Student: The target is aryl-sulfate sulfotransferase from Rhodobacterales.

Target sequence: MRPRKRSLILNGHNTSVSLEDLFWEELKNIAKEEELSINQLVAKIDESRNFEKSGLATELREFVLKHHLKKK

Starting nanobody sequence: QLQLVESGGGLVQAGGSLRLSCTASGSVGYGGWFRQGPGKEREFVAYIGWSGRDTYYADSVKGRFTISRDNAKNTLYLQMNSLKSEDTAVYYCAAFLSIRGRLSIVWGKGTRVTVSS

The two are predicted to dock like this:
């Protein structure tokens, strides 16, 4: 399945990210487990990277994959 | 159970090229390549969607590595060009599955790539 545009509100600003359903759904599952909204989880992930502006989608994918690897 | 078998690893000189293959025992939806360097955590390298059109790369390999697939052969490829010593790692093929809305990853055994200076 191809990437789809996902709307987010980060620190009061509208933004978007293109993610495949596979990664987006898992990101939502992780947010639920951590008792965060999707916006809160993404904001935390965005804050923890240096000011690399490009690659939010890449960072989210890598977060999901790293999270999965730690559970193995 | 889906099984993945990598091949094509070996010793290669810096600046050289190497092509990795991953043959699956069945159909692979989303697939990818990861690697684990000495003393490091396993890291994302590239992934590819079902059609072969959706490809994404880690910044460290973008422009040098190309992921592709041949669905008739159930095979994923990683073409690695302009290799550097920091590319030395065990490379793992991965298939990404969604089971009841949750991500599951099937891993290959890995193939070792060593880049000499």
């Amino acid at each position: 399945m191809r990437p789809r545009k996902r709307s987010l509100i980060l620190n009061g600003h509208n933004t978007s990210v293109s993610l495949e359903d596979l990664f987006w759904e898992e990101l939502k599952n992780i947010a639920k487990e951590e008792e965060l909204s999707i916006n809160q989880l993404v904001a935390k992930i965005d804050e923890s990277r240096n000011f690399e502006k490009s690659g939010l989608a890449t960072e989210l994918r890598e977060f999901v994959l790293k999270h999965h690897l730690k559970k193995k | 159970q889906l099984q993945l078998v990598e091949s094509g690893g070996g010793l290669v000189q810096a600046g050289g090229s190497l092509r990795l293959s991953c043959t699956a025992s069945g159909s692979v939806g989303y697939g990818g390549w990861f690697r684990q360097g000495p003393g490091k955590e396993r890291e994302f390298v590239a992934y590819i969607g079902w059609s072969g059109r959706d490809t994404y790369y880690a910044d460290s390999v973008k422009g040098r590595f190309t992921i592709s697939r041949d669905n008739a052969k159930n095979t994923l490829y990683l073409q690695m060009n302009s290799l550097k010593s920091e590319d030395t790692a065990v490379y793992y093929c991965a298939a990404f599955l969604s089971i009841r809305g949750r991500l599951s990853i099937v891993w290959g055994k890995g193939t070792r790539v060593t880049v000499s200076s």

Tutor: Every structure and every effect on binding here is a computational prediction, not a measurement.

Student: The binder's Tyr56 rests against the target's Arg61. Would Y56D be predicted to disrupt binding?

Tutor: No, it enhances predicted binding. Asp56 forms a salt bridge with Arg61 and both touches and hydrogen-bonds to the target's Thr58, while the binder's Trp50 gains contact with target Met1. A carboxylate probably suits this arginine and hydroxyl pair better than a ring does. This mutant becomes the reference, the best design so far, on which further changes are made.

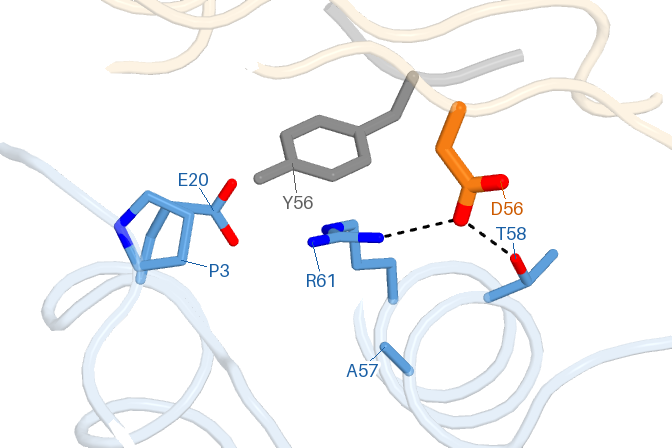
Y56D near target Pro3, Glu20, Ala57, Thr58 and Arg61, with the old side chain gray, the new one orange and target residues blue. Here and below, any dashes link polar atoms that lie close in one sampled model; the description keeps to bonds found in a majority of the models.

Student: Binder Ser98 only grazes target Leu22. Might the S98R mutant be expected to bind more poorly?

Tutor: No; binding should be similar. Arg98 lies against the target's Leu22 and Glu25 and forms a salt bridge with the latter. Perhaps the cost of ordering and desolvating a long, charged side chain offsets that gain. The reference keeps serine.

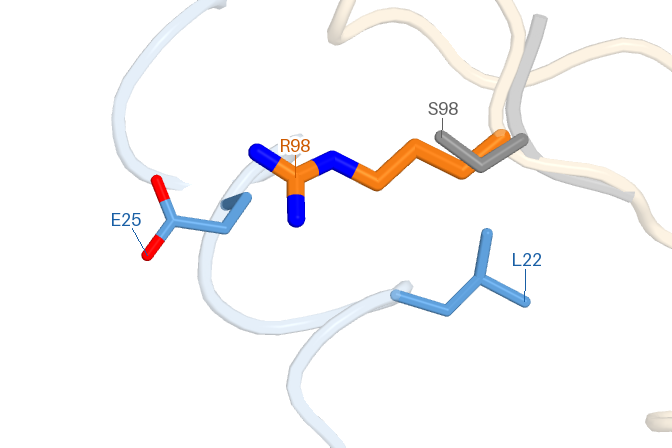
S98R with target Leu22 and Glu25.

Student: In the reference, Phe96 contacts target Leu65. Assuming the F96L mutant were built, would it beat the reference at binding?

Tutor: Most likely, yes, by the prediction, so Leu96 is carried forward. It touches both Leu22 and Leu65 on the target. A smaller, branched side chain may fit between these helical leucines more comfortably than a flat ring.

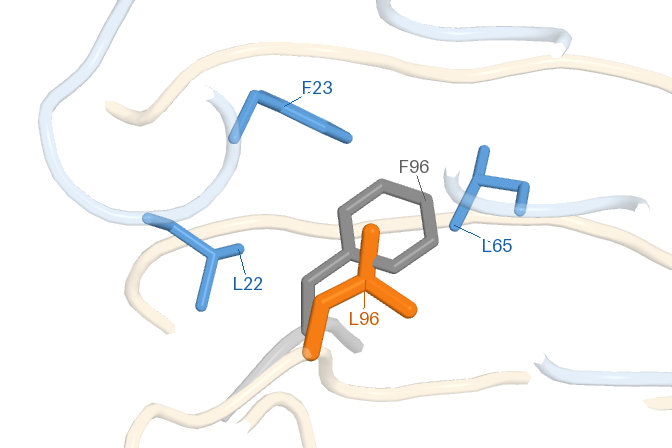
F96L with target Leu22, Phe23 and Leu65.

Student: Binder Trp50 touches target Met1, Asp56 engages target Thr58 and Arg61, and Ser104 brushes target His68. Before I put W50S/D56Y/S104Q on the order sheet, does it hurt binding?

Tutor: Yes, predicted binding suffers badly. Neither Ser50 nor Tyr56 holds a steady contact, and Gln104 still only brushes His68. Nearby contacts shift too: binder Tyr30 trades its hydrogen bond to target Met1 for one to Glu20. Losing the Asp56 salt bridge plausibly contributes, but this mutant cannot separate the changes.

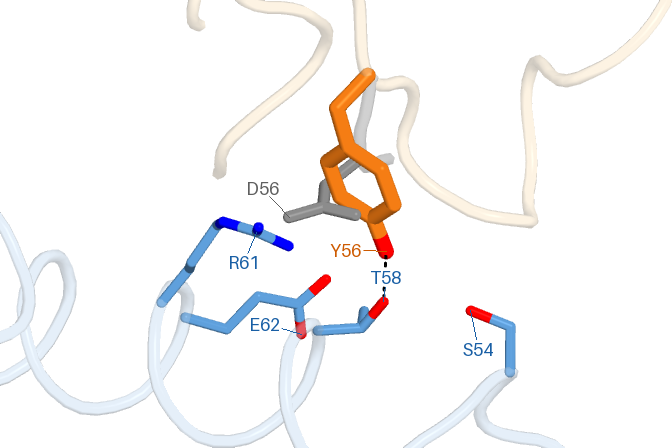
D56Y with target Ser54, Thr58, Arg61 and Glu62.

Student: Binder Gly29 hardly reaches target Met1, and Leu97 and Ser98 hardly reach target Leu22. Does G29K/L97R/S98R show enhanced predicted affinity over the reference?

Tutor: Yes, enhanced, and this becomes the reference. Arg98 lies against target Glu25 in a salt bridge, while Lys29 and Arg97 remain at the margins. Added positive charge may complement this glutamate-rich surface. Still, S98R alone is neutral in an earlier background, so no single change can take the credit.

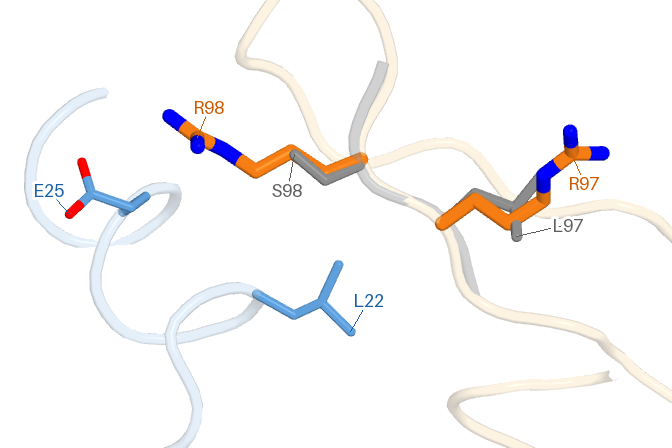
S98R and L97R with target Leu22 and Glu25.

Student: Binder Ile105 sits against target His68. Characterise the effect of I105T on binding.

Tutor: Strongly unfavourable: predicted binding suffers, and the nanobody cannot be placed reliably, so there are no new contacts to read. Threonine keeps the branching but is smaller and polar, suggesting that His68 needs a more substantial nonpolar partner.

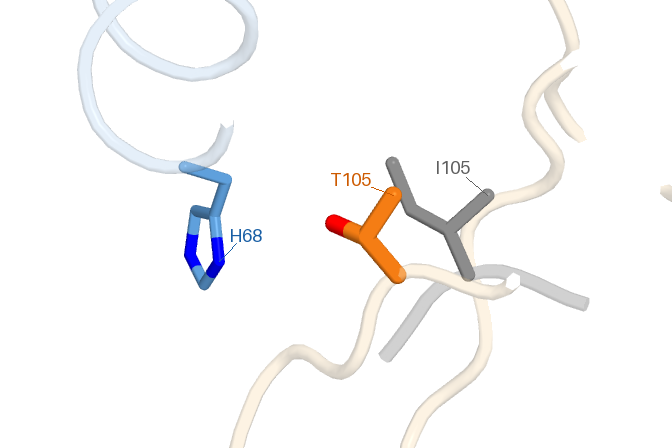
I105T with target His68.

Student: Binder Tyr30 hydrogen-bonds to the backbone of target Met1 and lies against Met1, Glu20 and Leu22. Would Y30H disrupt binding?

Tutor: No, predicted binding looks undisturbed. His30 keeps the same neighbours without the hydrogen bond, and binder Leu96 picks up target Phe23. That bond therefore seems dispensable, though with no clear gain the reference retains tyrosine.

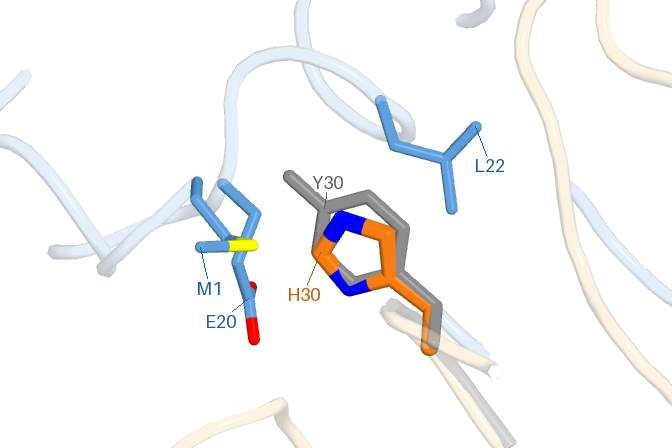
Y30H with target Met1, Glu20 and Leu22.

Student: Might Y30D, replacing that same ring beside target Met1, Glu20 and Leu22, be expected to bind more poorly?

Tutor: Yes, far poorer binding is expected, and no trustworthy arrangement of the complex emerges. Aspartate may be too short to preserve the packing, while also bringing negative charge near Glu20.

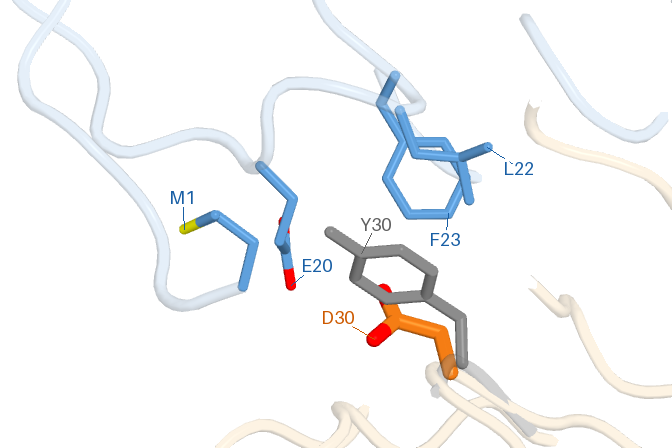
Y30D laid onto the reference's pose, with target Met1, Glu20, Leu22 and Phe23.

Student: Binder Leu96 touches target Leu22 and Leu65. If L96W were built, would it beat the reference?

Tutor: Probably not; it is predicted to fall far short, with no dependable binding position. Leucine does better here than either phenylalanine or tryptophan, which suggests a hydrophobic space with little room for bulky rings.

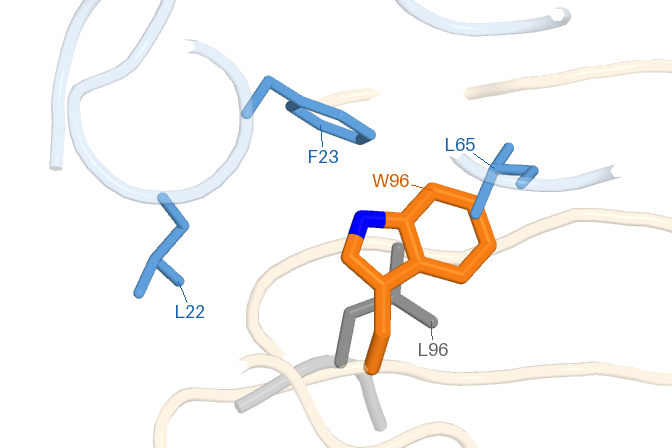
L96W with target Leu22, Phe23 and Leu65.

Student: Binder Asp54 touches target Pro3 and sits near the like-charged Glu20. Binder Arg102 forms salt bridges with target Glu26 and Glu33 and contacts Asn29, while binder Ile105 meets target His68. Before I order D54M/R102H/I105H, does it hurt binding?

Tutor: Yes, modelled binding suffers severely, and the docking becomes uncertain. Histidine, shorter than arginine and mostly uncharged, probably cannot sustain those salt bridges, and it is more polar than isoleucine. Any relief of repulsion at position 54 fails to compensate, but the individual effects are unknown.

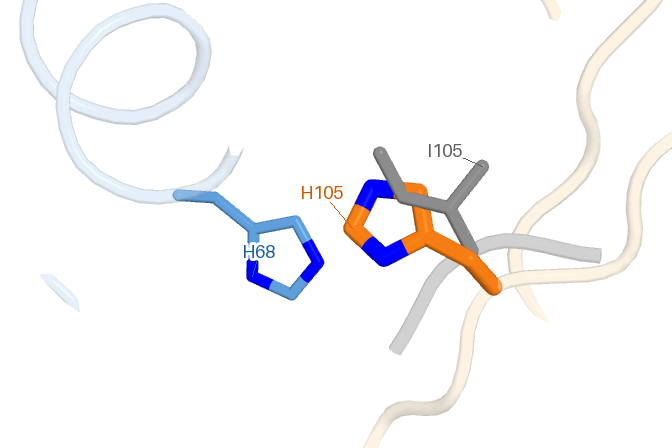
I105H laid onto the reference's pose, with target His68.

Student: Binder Leu103 nestles among target Leu22, Glu26 and His68, with a backbone hydrogen bond to Glu26. Does L103Y show enhanced affinity over the reference?

Tutor: No, predicted affinity is greatly diminished, and the complex has no well-defined geometry. A likely reading is that the longer, rigid tyrosine crowds this niche, perhaps also pulling the backbone away from Glu26.

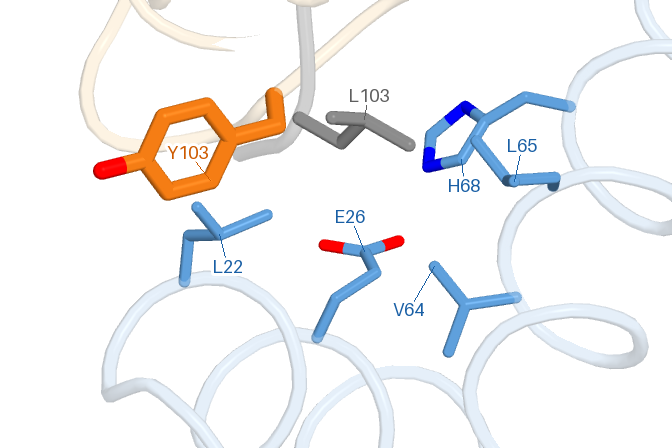
L103Y with target Leu22, Glu26, Val64, Leu65 and His68.

Student: Binder Lys29 skims target Met1, Arg98 pairs with target Glu25, and Leu103 fills that same niche. Characterise the effect of K29F/R98Y/L103W.

Tutor: Very unfavourable: computed binding drops sharply, leaving no credible placement. Tryptophan may crowd position 103, as tyrosine seems to, and the other changes remove positive charges, including the partner of Glu25. Any of these could contribute.

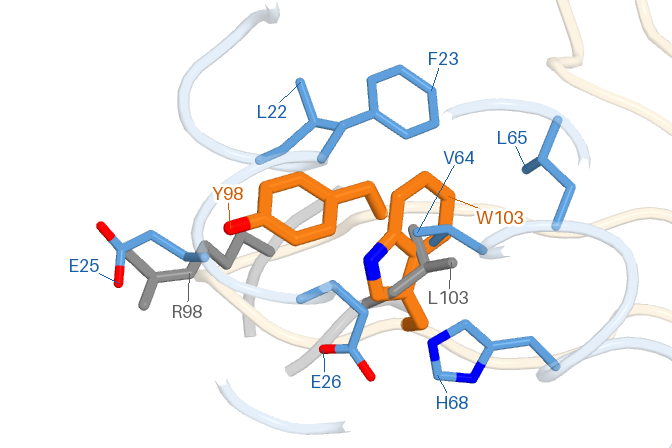
L103W and R98Y with target Leu22, Phe23, Glu25, Glu26, Val64, Leu65 and His68.

Student: Would K29M alone, at the binder lysine that skims target Met1, disrupt binding?

Tutor: Yes, predicted binding is heavily disrupted, with no reliable model of the complex. The contacts don't explain this. Lost charge might matter, although earlier designs dock with an uncharged glycine here.

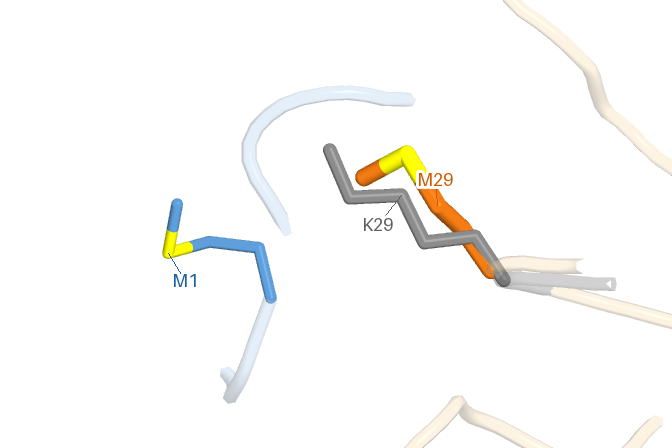
K29M laid onto the reference's pose, with target Met1.

Student: Binder Asp56 hydrogen-bonds to target Thr58 and pairs with Arg61. Might D56Y by itself be expected to bind more poorly?

Tutor: Yes, poorer binding is expected. Tyr56 touches and hydrogen-bonds to Arg61, but the salt bridge and Thr58 contacts disappear, and binder Tyr47 no longer rests on Arg61. This reversal supports the idea that the site prefers a carboxylate.

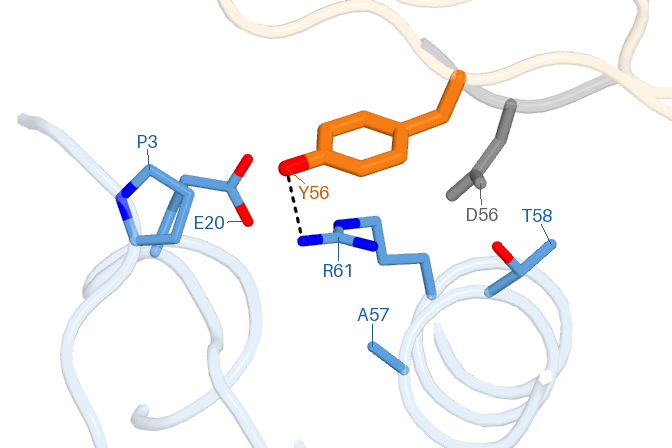
D56Y with target Pro3, Glu20, Ala57, Thr58 and Arg61.

Student: Binder Tyr47 hydrogen-bonds to target Glu20 and leans on Phe23 and Arg61. Assuming Y47W were built, would it beat the reference?

Tutor: Probably not; its predicted binding falls far short. Trp47 touches all those residues, and binder Leu96 gains target Phe23, but the hydrogen bond to Glu20 is gone. Extra packing apparently cannot replace a well-placed hydroxyl.

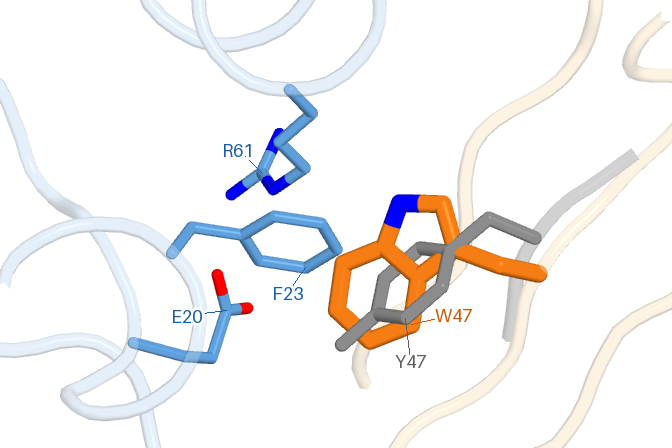
Y47W with target Glu20, Phe23 and Arg61.

Student: Binder Trp50 now only grazes target Met1. Asp56 holds target Thr58 and Arg61, and Leu103 contacts target Leu22, Glu26 and His68. Before W50Y/D56Y/L103I goes on the order sheet, does it hurt binding?

Tutor: Yes, predicted binding suffers greatly. Ile103 preserves leucine's contacts, Tyr50 makes no lasting contact, and Tyr56 touches and hydrogen-bonds to Arg61 alone. Binder Tyr47 and Leu96 also lose their packing against target Arg61 and Leu65, respectively. D56Y alone costs less, so one or both of the other changes probably add to the damage.

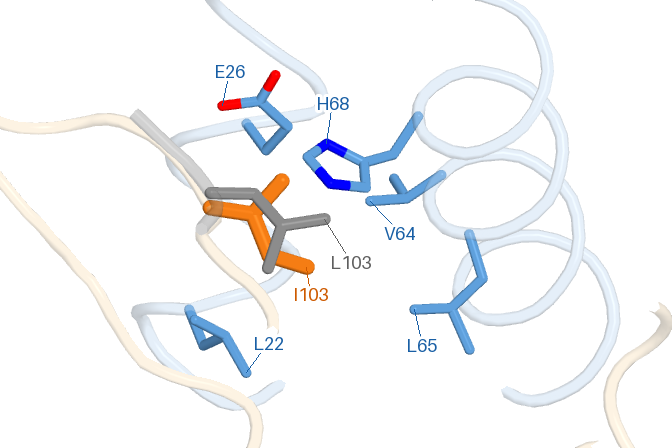
L103I with target Leu22, Glu26, Val64, Leu65 and His68.

Student: Back at binder Ile105, against target His68, does I105L show enhanced affinity?

Tutor: No, predicted affinity is comparable, and isoleucine stays. Leu105 maintains the His68 contact, and binder Leu96 adds target Phe23. Set beside threonine, this suggests that size and nonpolar character matter more than where the side chain branches.

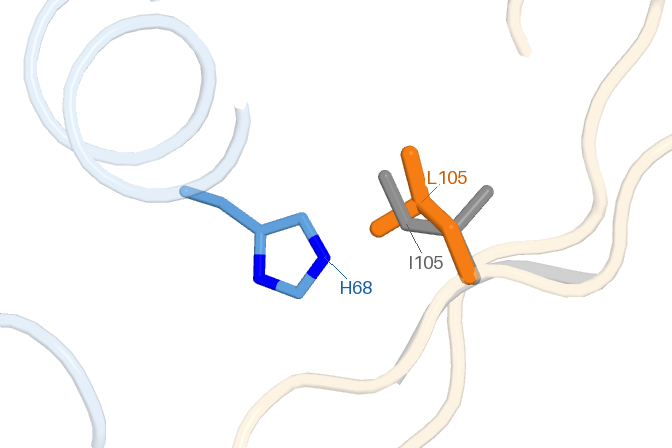
I105L with target His68.

Student: Binder Tyr30 still contacts target Met1, Glu20 and Leu22, hydrogen-bonding to the Met1 backbone. Characterise the effect of Y30E.

Tutor: Neutral: predicted binding is essentially unaltered, and tyrosine stays. Glu30 loses Met1 but lies against Leu22 and Glu20 despite the like charge, and binder Asp54 loses target Pro3. Charge alone therefore cannot explain the aspartate result. Glutamate's extra methylene may supply the reach needed for packing.

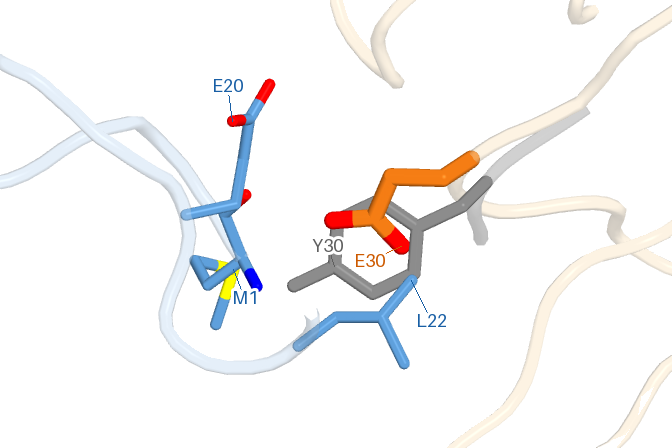
Y30E with target Met1, Glu20 and Leu22.

Student: Which design comes out best overall?

Tutor: The one carrying G29K/Y56D/F96L/L97R/S98R. It is predicted to bind far better than the starting nanobody, and its interface is modelled with confidence.

Final sequence: QLQLVESGGGLVQAGGSLRLSCTASGSVKYGGWFRQGPGKEREFVAYIGWSGRDTDYADSVKGRFTISRDNAKNTLYLQMNSLKSEDTAVYYCAALRRIRGRLSIVWGKGTRVTVSS

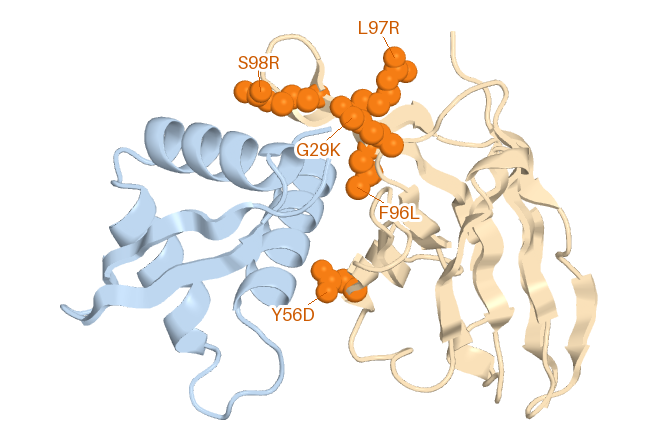
The whole final complex, with the target pale blue, the binder pale orange and side chains that differ from the start as orange spheres.

Student: What does this target want from a binder?

Tutor: The predictions favour medium-sized aliphatic side chains against the target's helical Leu22, Leu65 and His68: leucine at binder positions 96 and 103, and isoleucine or leucine at 105. The binder's Phe34, Phe44 and Trp107 extend that packing over target Glu62, Leu65 and Leu69, though no mutant tests them.

Around this core, they favour matched polar partners: binder Asp56 for target Thr58 and Arg61, and binder Tyr47 for target Glu20. Binder Arg102 pairs with target Glu26 and Glu33, but is never changed alone. The binder's Lys29, Arg97 and Arg98 help as a group, with only Arg98 forming a salt bridge. Binder position 30 accepts tyrosine, histidine or glutamate, all of which reach target Glu20 and Leu22.

On the binder, the predictions argue against large rings at 96 and 103, tryptophan at 47, tyrosine at 56, threonine at 105, aspartate at 30 and, for unclear reasons, methionine at 29. They favour a side chain whose size and chemistry fit its site over one that merely adds contacts.